The surface this binder covered, on a bacterial DUF6671 domain-containing protein, was a patch of loops and strands mixing exposed nonpolar side chains with charged ones. All structures and binding outcomes here were computed from models of the complex, not measured.

Target: MLCHVGHSFMASHLWAKAGDSTTMSQAKHVTPIEAPYQGRTAVLATKHQKEAVLGPLFHEELGLRLIVPADLNTDLLGTFSGEIPRPGPPREVLLKKVRWGMKVTGLSLGIASEGSFGPAPDLPFMSVDHEMLAFIDDDLGIQIVEQIVSPDTNFASIAVRSVDDLTEFLPRCGFPDHGLIVRPNVRQEPDMLFKVFKGITTPAALQEAVAFSAGVSADGLARVETDMRAHMNPTRQRVLRQLGTQLVRRLASRCPACGVPGWGLVDVVRGLPCQACGEDTDWVKQEIWGCARCEHQEARDRSDGLTAVGPEHCRWCNP

Starting binder: MDEEEILKRMRRFYKYIQNNGSGFDDESFLEFMLRQLRAAFRDDPEEYELFLRAFKRFAEEVLKR

Folding the sequences together gives this model.
């Protein structure tokens, strides 16, 4: 049986090459710096208690302590509830968060995460969780962005008149272990301010929020949404933990030529053959592993061992 | 959209997830798809049956791989 999951190919598609190339003094004979982050501190530019998920991972695997700055307002870069629109592409927002946290703390190591939820390509009724996690080391001149796309999300919303209409929605969303957000479904006036009830985890609070929001909505309906903020959503925390694990493993991996942390997947070669006709498909054939700073790269077979795909994935056998 | 087109879209979604380093086994991926498909077409049984037929074929392809 071939590997069912666990491809990290997509993480490499968002990695930017590290800063300046450094000439290796003795590439194959360089002894890497043992535990380059042991005992060091990085800023985690976050709200919503993501340090509870990420802190243990970085500490246990790298000896790297994460601190969260007091009064850091990353919500000005956008919110999931829409009060503050996001100011640009997710990768640029992520890197601005890292840089801002490093500036505020004066630290040379910085981390931030960014997530978004929305329709899958090709199947717009499916929701996916897009998570990105960035690490910057200004001492070594490296910048790494890892990502994951996960269908494991409870991202959903519904418009209802009363809590009685939520009988099937609540178990689907994992309530009360997962929180909810409630607001009026429509606004009578575009500039009218409405209370948005966030972090709802009890039936009594839910009933109150729905009754209020439906009562003030022009259509008589409350909009009930899953609360996607990390501290209110255990499902999202699992995805963040998976992504955090992916990043710490990459940071623990050293370039075989220069010894710099961040050795991992940077590109792919497509053309995995059709098992029926032998023609190239657009599936990944090989992984390209590369350094976060120098130009050393190595080609590797797929980590899952897959050497061919069925004719259903071949444009010649199944046009 | 007919059953064959839906199946092609499911294959493209699977490839998209595989290419984005999801870290799921295939059984878990199929479970998450089915859960969301049930939710999306709860009030549309005709569309649900169409998508479910495509999904059953898709799941067989994935699990025999």

The binder had three helices and 65 residues. Higher residue numbers belong to the target, and lower ones to the binder unless stated otherwise. Each variant was made from, and compared with, the best design so far.

## Variant 1: four mutations

The first variant was Lys15→Arg + Asn19→Leu + Asn20→Met + Met33→Val. Lys15 lay against Trp283 and formed a salt bridge with Asp282, while Asn19 only grazed the target. Asn20 touched Val149, and Met33 touched Met126.

Predicted binding was stronger, and all four mutations were carried forward. The pose shifted, with Leu19 reaching Val268 and Met20 lying across Gln147 and Val149, backbone hydrogen-bonded to the latter. Arg15 and Val33 kept their predecessors' partners. Nonpolar side chains probably suited these exposed valines better than amides, though no mutation could be credited alone.

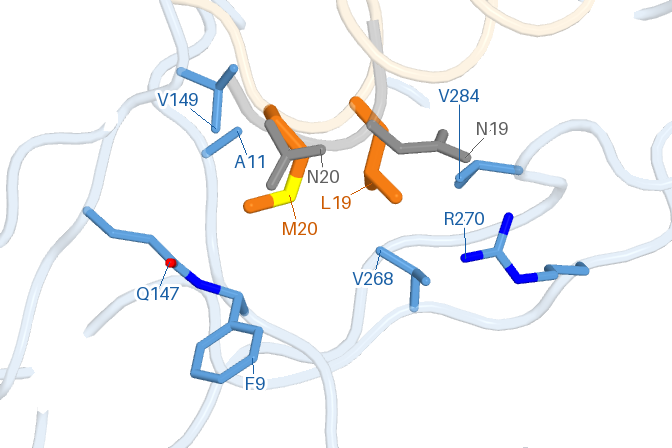
Asn20→Met and Asn19→Leu near the target's Gln147, Val149 and Val268, with old side chains gray, new ones orange and target residues blue. Here and below, any dashes link polar atoms that lie close in one sampled model; some don't hold up in repeat predictions, and the text doesn't count them.

## Variant 2: the end of helix 1

Leu19→Lys + Met20→Leu replaced the residues resting on Val268 and on Gln147 and Val149.

The result was a large predicted loss. Lys19 only brushed Arg270, and Leu20 made no lasting contact, forfeiting the backbone hydrogen bond. Branched leucine may have lacked methionine's reach, and lysine was probably a poor neighbor for a positive arginine.

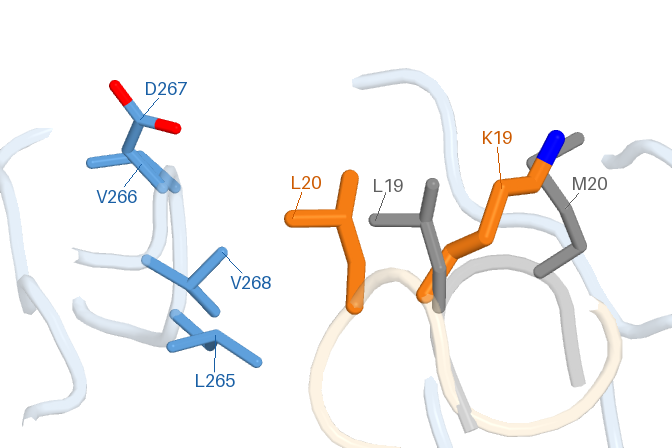
Met20→Leu and Leu19→Lys with the target's Leu265 to Val268, the old binder overlaid on the new pose.

## Variant 3: two arginines

In Arg15→Val + Arg38→Asp, the first arginine paired with Asp282 and leaned on Trp283, close to the like-charged Arg270. The second had no stable target contact.

The pair was predicted to be harmless but no improvement, and was not kept. Val15 still touched Trp283, and Asp38 stayed off the interface. The salt bridge seemed dispensable, perhaps because nearby repulsion had offset it.

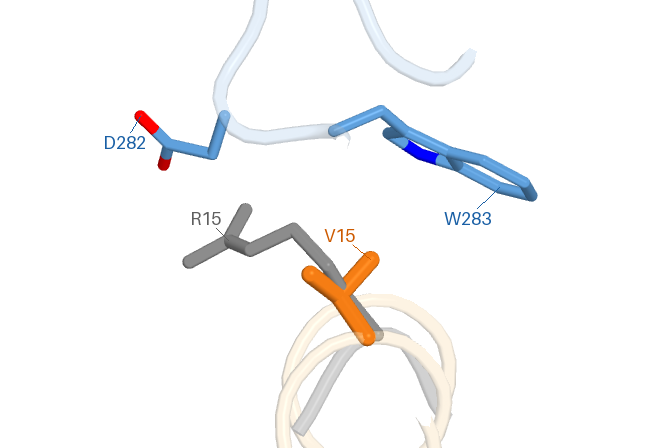
Arg15→Val beside the target's Asp282 and Trp283.

## Variant 4: positions 16 and 65

Tyr16→Glu + Arg65→Ile changed a ring lying on Val149 and a terminal residue that skimmed Leu306.

This variant ranked worse. Glu16 formed a salt bridge with Arg270, and Ile65 made no steady contact. The pose also moved, separating Lys8 from Pro319 and Arg11 from Glu312 and His313. The new charge pair apparently could not repay those losses and the missing ring.

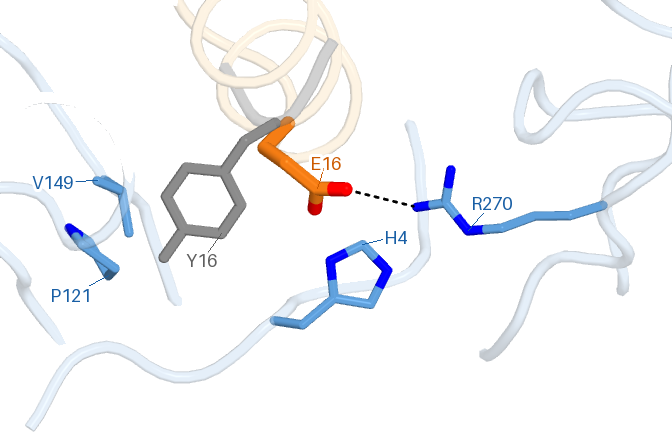
Tyr16→Glu among the target's Pro121, Val149 and Arg270.

## Variant 5: positions 19 and 61

Next came Leu19→Met + Glu61→His. Leu19 sat on Val268, while Glu61 in helix 3 touched the similarly charged Glu312.

Together they were expected to reduce affinity. Met19 lay against Arg270 instead and made a backbone hydrogen bond to the target's Ala16, while His61 stayed on Glu312. Arg11 lost His313 and Gln18 lost Trp283, so a loosening of helix 1 may have outweighed any relief from repulsion.

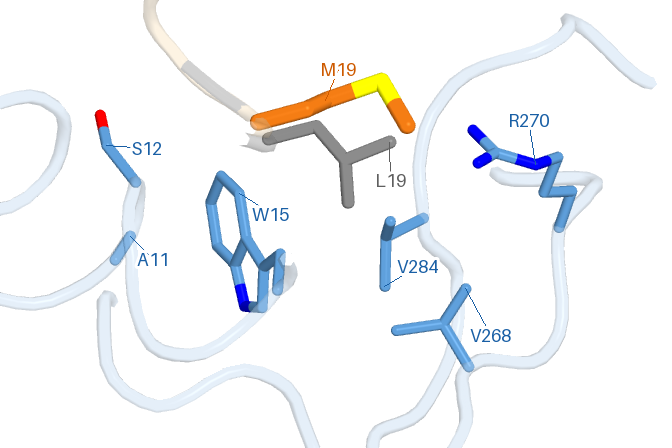
Leu19→Met near the target's Val268, Arg270 and Val284.

## Variant 6: a glycine and a glutamine

Gly21→Asn + Gln36→Ala altered a loop and helix 2. Gly21 scarcely met Ile148 and Val149, whereas Gln36 touched Met126 and Ser127 and hydrogen-bonded to the backbones of Ser127 and Pro151.

The pair brought a predicted gain and joined the best design so far. Asn21 settled on Ile148 and Val149, with hydrogen bonds to the Val149 backbone and Gln242. Ala36 fitted against Phe125 and Met126, although Leu19 left Val268. The amide plausibly anchored the loop to the strand edge, while a small alanine suited the nonpolar patch.

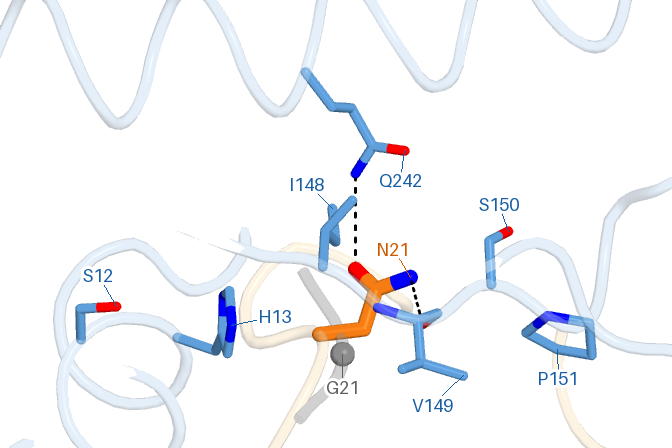
Gly21→Asn with the target's Ile148, Val149 and Gln242.

## Variant 7: trading alanine and leucine

Leu19→Ala + Ala36→Leu shrank one side chain and enlarged another. Leu19 was then touching the target's Leu14, and Ala36 lay on Phe125 and Met126.

Predicted binding was much weaker. Ala19 hardly reached the target, Leu36 kept only Met126, and Asn21 lost its bond to Gln242. Too little bulk at 19, an awkward branch at 36, or both could have been responsible.

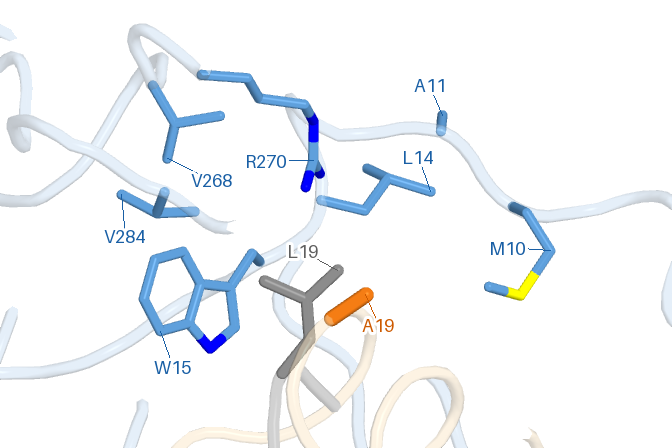
Leu19→Ala near the target's Leu14, Val268 and Arg270.

## Variant 8: polar replacements

This variant combined Arg15→Asn + Gln18→Glu + Gly23→Arg + Ala39→Ser. Arg15 engaged Asp282 and Trp283. The others made only glancing contacts: Gln18 and Gly23 near the target's Lys17, and Ala39 with Arg172.

It ranked worse. Asn15 stayed on Trp283, and Ser39 hydrogen-bonded to Arg172. Glu18 paired with Arg302 and Arg23 with Asp304, but each also sat near a like charge. In the shifted pose, Met20 and Asn21 lost their hydrogen bonds to the Val149 backbone, which may have mattered more than the new salt bridges.

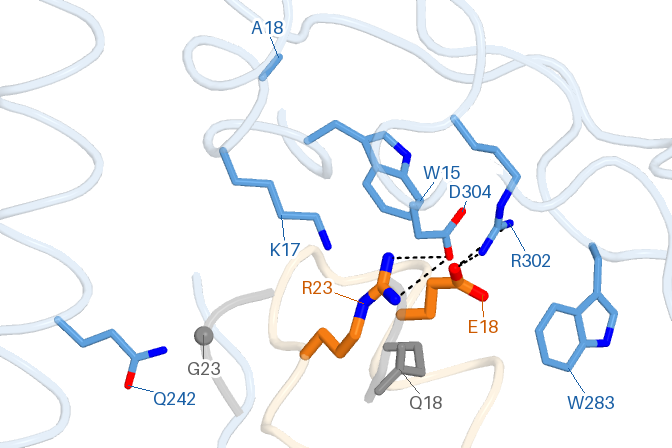
Gln18→Glu and Gly23→Arg near the target's Trp283, Arg302 and Asp304.

## Variant 9: positions 11, 18, 22 and 36

The mutations were Arg11→Ser + Gln18→Met + Ser22→Asp + Ala36→Leu. Arg11 rested on Glu312 and His313, and Ala36 on Phe125 and Met126. Ser22 hydrogen-bonded to the backbone of the target's Ala16 and Lys17, a stretch Gln18 only brushed.

The set was predicted to be very harmful. The model could not place the binder reliably, leaving no contacts to interpret. Leu36, shared with variant 7, was one suspect among four.

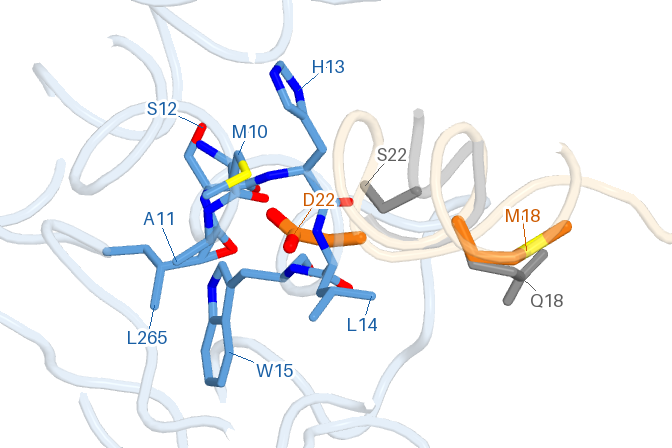
Ser22→Asp and Gln18→Met near the target's Met10 to Trp15, the variant overlaid on the earlier pose.

## Variant 10: two aromatic residues

Tyr14→Phe + Phe24→Leu changed a ring on Trp283 and another on Pro151 and Asp152.

These mutations were expected to enhance affinity, and both were kept. Phe14 remained on Trp283 without the hydroxyl, and Leu24 touched only Pro151. Leu19 regained Val268, and Phe32 returned to Pro151. The trimmed side chains may have let their neighbors seat better.

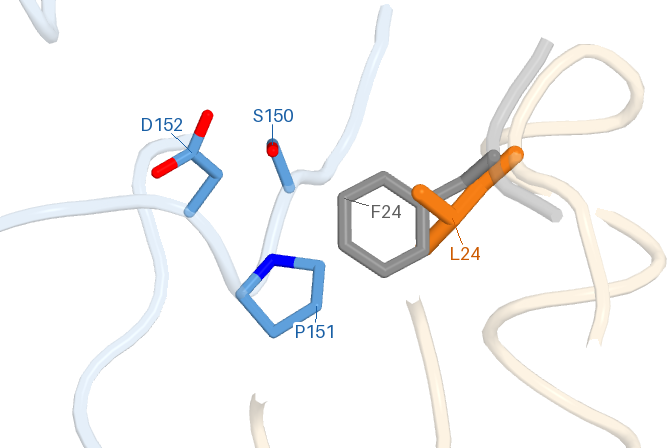
Phe24→Leu beside the target's Ser150, Pro151 and Asp152.

## Variant 11: positions 13 and 42

Phe13→Ala + Arg42→Lys removed a ring nestled among Ala120, Pro121, Leu123, Met126 and Val128, and altered the salt-bridge partner of Glu168.

Predicted binding was essentially unchanged, so neither was adopted. Ala13 reached only Leu123, and Lys42 barely met Glu168. The contacts did not explain why losing so much packing cost so little.

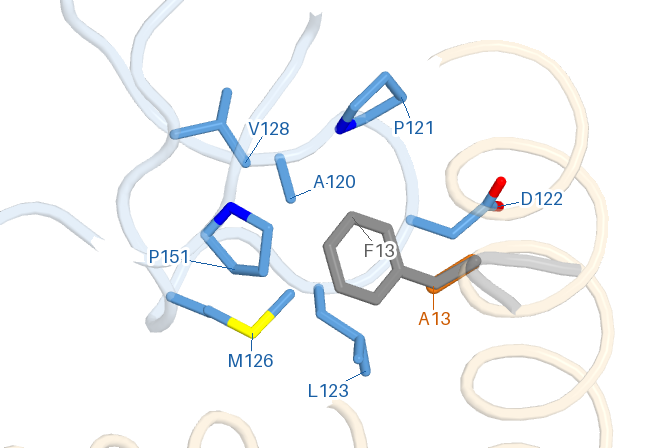
Phe13→Ala among the target's Ala120, Pro121, Leu123, Met126 and Val128.

## Variant 12: nonpolar replacements

With Arg15→Met + Ala39→Ile, the residues changed were those facing Asp282 and Trp283, and Arg172, respectively.

The variant ranked about level and was set aside. Met15 covered the same partners without a salt bridge, and Ile39 stayed against Arg172. Position 15 again seemed not to need a charge.

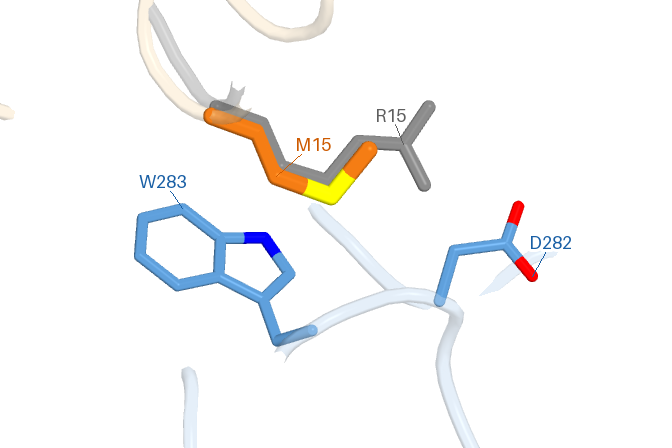
Arg15→Met beside the target's Asp282 and Trp283.

## Variant 13: two salt bridges

Arg15→Lys + Arg42→Asn replaced the arginines paired with Asp282 and Glu168.

There was neither a predicted gain nor a loss, and the best design so far stood. Lys15 preserved its salt bridge, while Asn42 hydrogen-bonded to Glu168, apparently an adequate substitute. Leu19 slipped off Val268 at no evident cost.

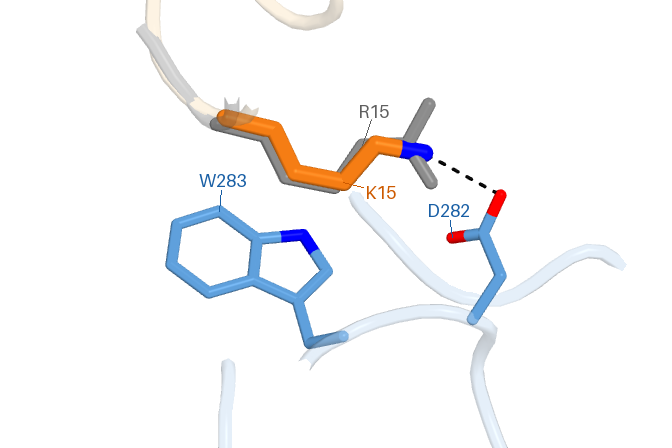
Arg15→Lys next to the target's Asp282 and Trp283.

## Variant 14: across three helices

Arg11→Glu + Phe14→Val + Leu37→Phe + Phe51→Ala involved every helix. Arg11 touched Glu312 and His313, Phe14 touched Trp283, and Leu37 and Phe51 both lay on Phe125.

This variant ranked far worse, with no trustworthy pose. A negative charge facing Glu312, a missing ring at Trp283 or disrupted packing around Phe125 could each have contributed.

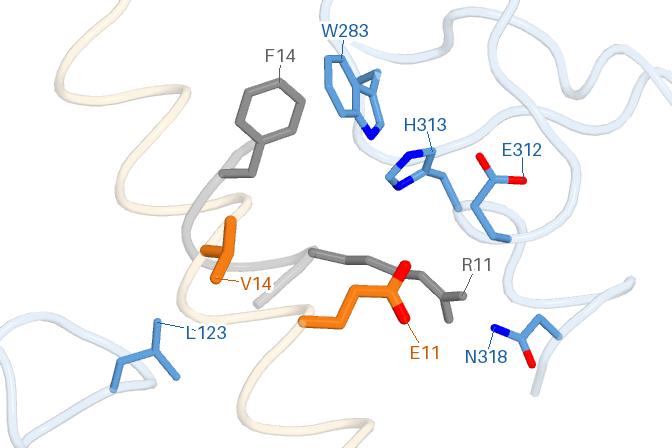
Arg11→Glu and Phe14→Val near the target's Trp283, Glu312 and His313, the variant overlaid on the earlier pose.

## Variant 15: neighboring phenylalanines

Phe13→His + Phe14→Gly changed the ring in the hollow around Leu123 and Met126 and the ring on Trp283.

A predicted loss followed. His13 kept Leu123 and Met126, but Gly14 made no lasting contact and Gln18 also left Trp283. Since alanine had been tolerated at 13, glycine was the likelier cause, uncovering the tryptophan and perhaps weakening the helix. Histidine's polarity might also have hurt.

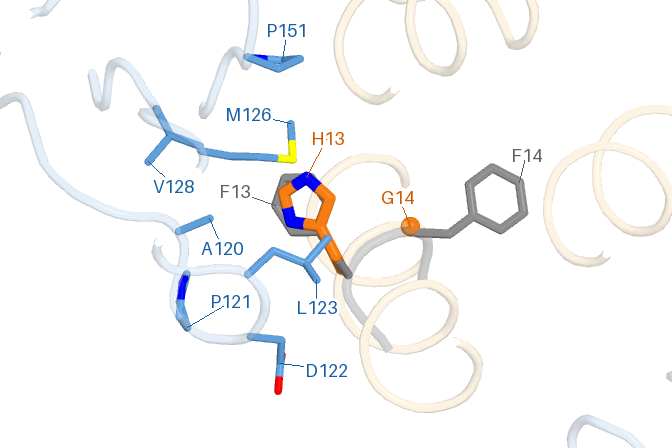
Phe13→His and Phe14→Gly near the target's Pro121, Leu123, Met126 and Val128.

## Variant 16: positions 15 and 42

Arg15→Val + Arg42→Lys revisited the partners of Asp282 and Trp283, and of Glu168.

The combination was predicted to be harmless, with no advantage to carry forward. Val15 held on to Trp283, and this time Lys42 formed the salt bridge with Glu168. Both sites again appeared tolerant.

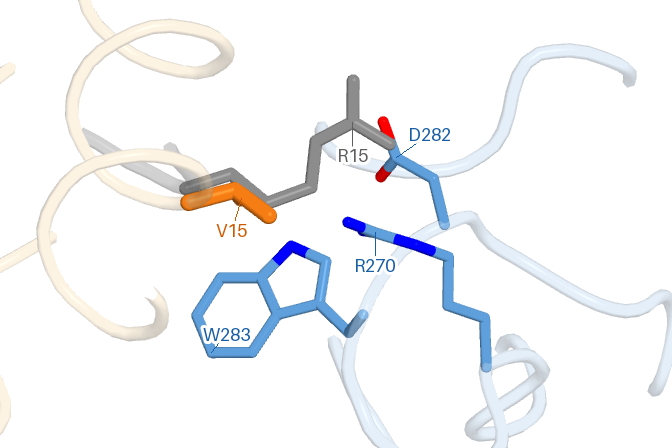
Arg15→Val with the target's Arg270, Asp282 and Trp283.

## Variant 17: positions 13 and 61

In Phe13→Leu + Glu61→Lys, the phenylalanine had filled the hollow from Ala120 to Val128, and the glutamate had touched Glu312.

Predicted binding was weaker. Leu13 retained the ring's partners except Val128, but Lys61 hardly met Glu312, and both Phe14 and Gln18 lost Trp283. As in variant 5, replacing Glu61 coincided with looser helix 1 contacts, hinting that it helped position that helix, though it was never changed alone.

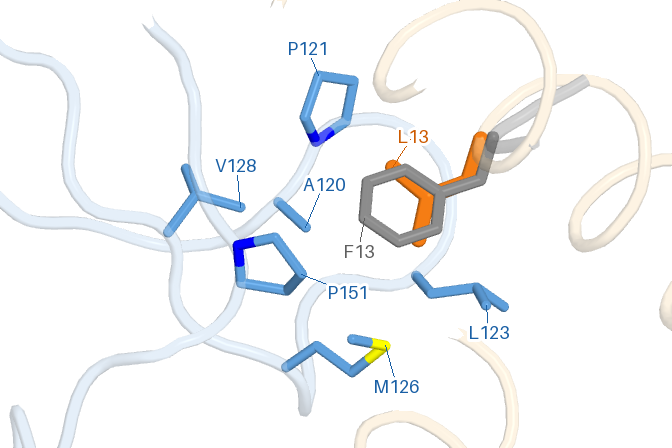
Phe13→Leu among the target's Ala120, Pro121, Leu123, Met126 and Val128.

## What the predictions favored

The best design overall was variant 10, which ranked far better than the start and had a confidently modeled interface. It carried Tyr14→Phe + Lys15→Arg + Asn19→Leu + Asn20→Met + Gly21→Asn + Phe24→Leu + Met33→Val + Gln36→Ala.

Final binder: MDEEEILKRMRRFFRYIQLMNSGLDDESFLEFVLRALRAAFRDDPEEYELFLRAFKRFAEEVLKR

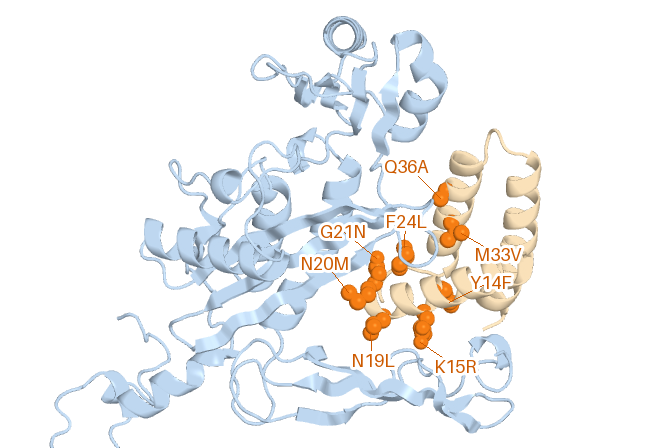
The final complex, with the target pale blue, the binder pale orange and side chains that differ from the start as orange spheres.

Because mutations always came in groups, preferences at single positions remained inferences. The predictions favored nonpolar packing combined with hydrogen bonds to the target's backbone. Along the Gln147 to Val149 strand, that meant a ring at 16, methionine at 20 and asparagine at 21, with leucines on either side at 19 and 24. Trp283 was best served by phenylalanine at 14. Phe125 and Met126 suited a small alanine at 36, surrounded by nonpolar Val33, Leu37 and Phe51.

Positions 15 and 42 accepted several side chains, and 13 tolerated alanine despite its extensive packing. The predictions argued for keeping Arg11 and Glu61 near Glu312, and against leucine at 36, stripping the ring from 14, or adding salt bridges at the expense of packing and hydrogen bonds at Val149.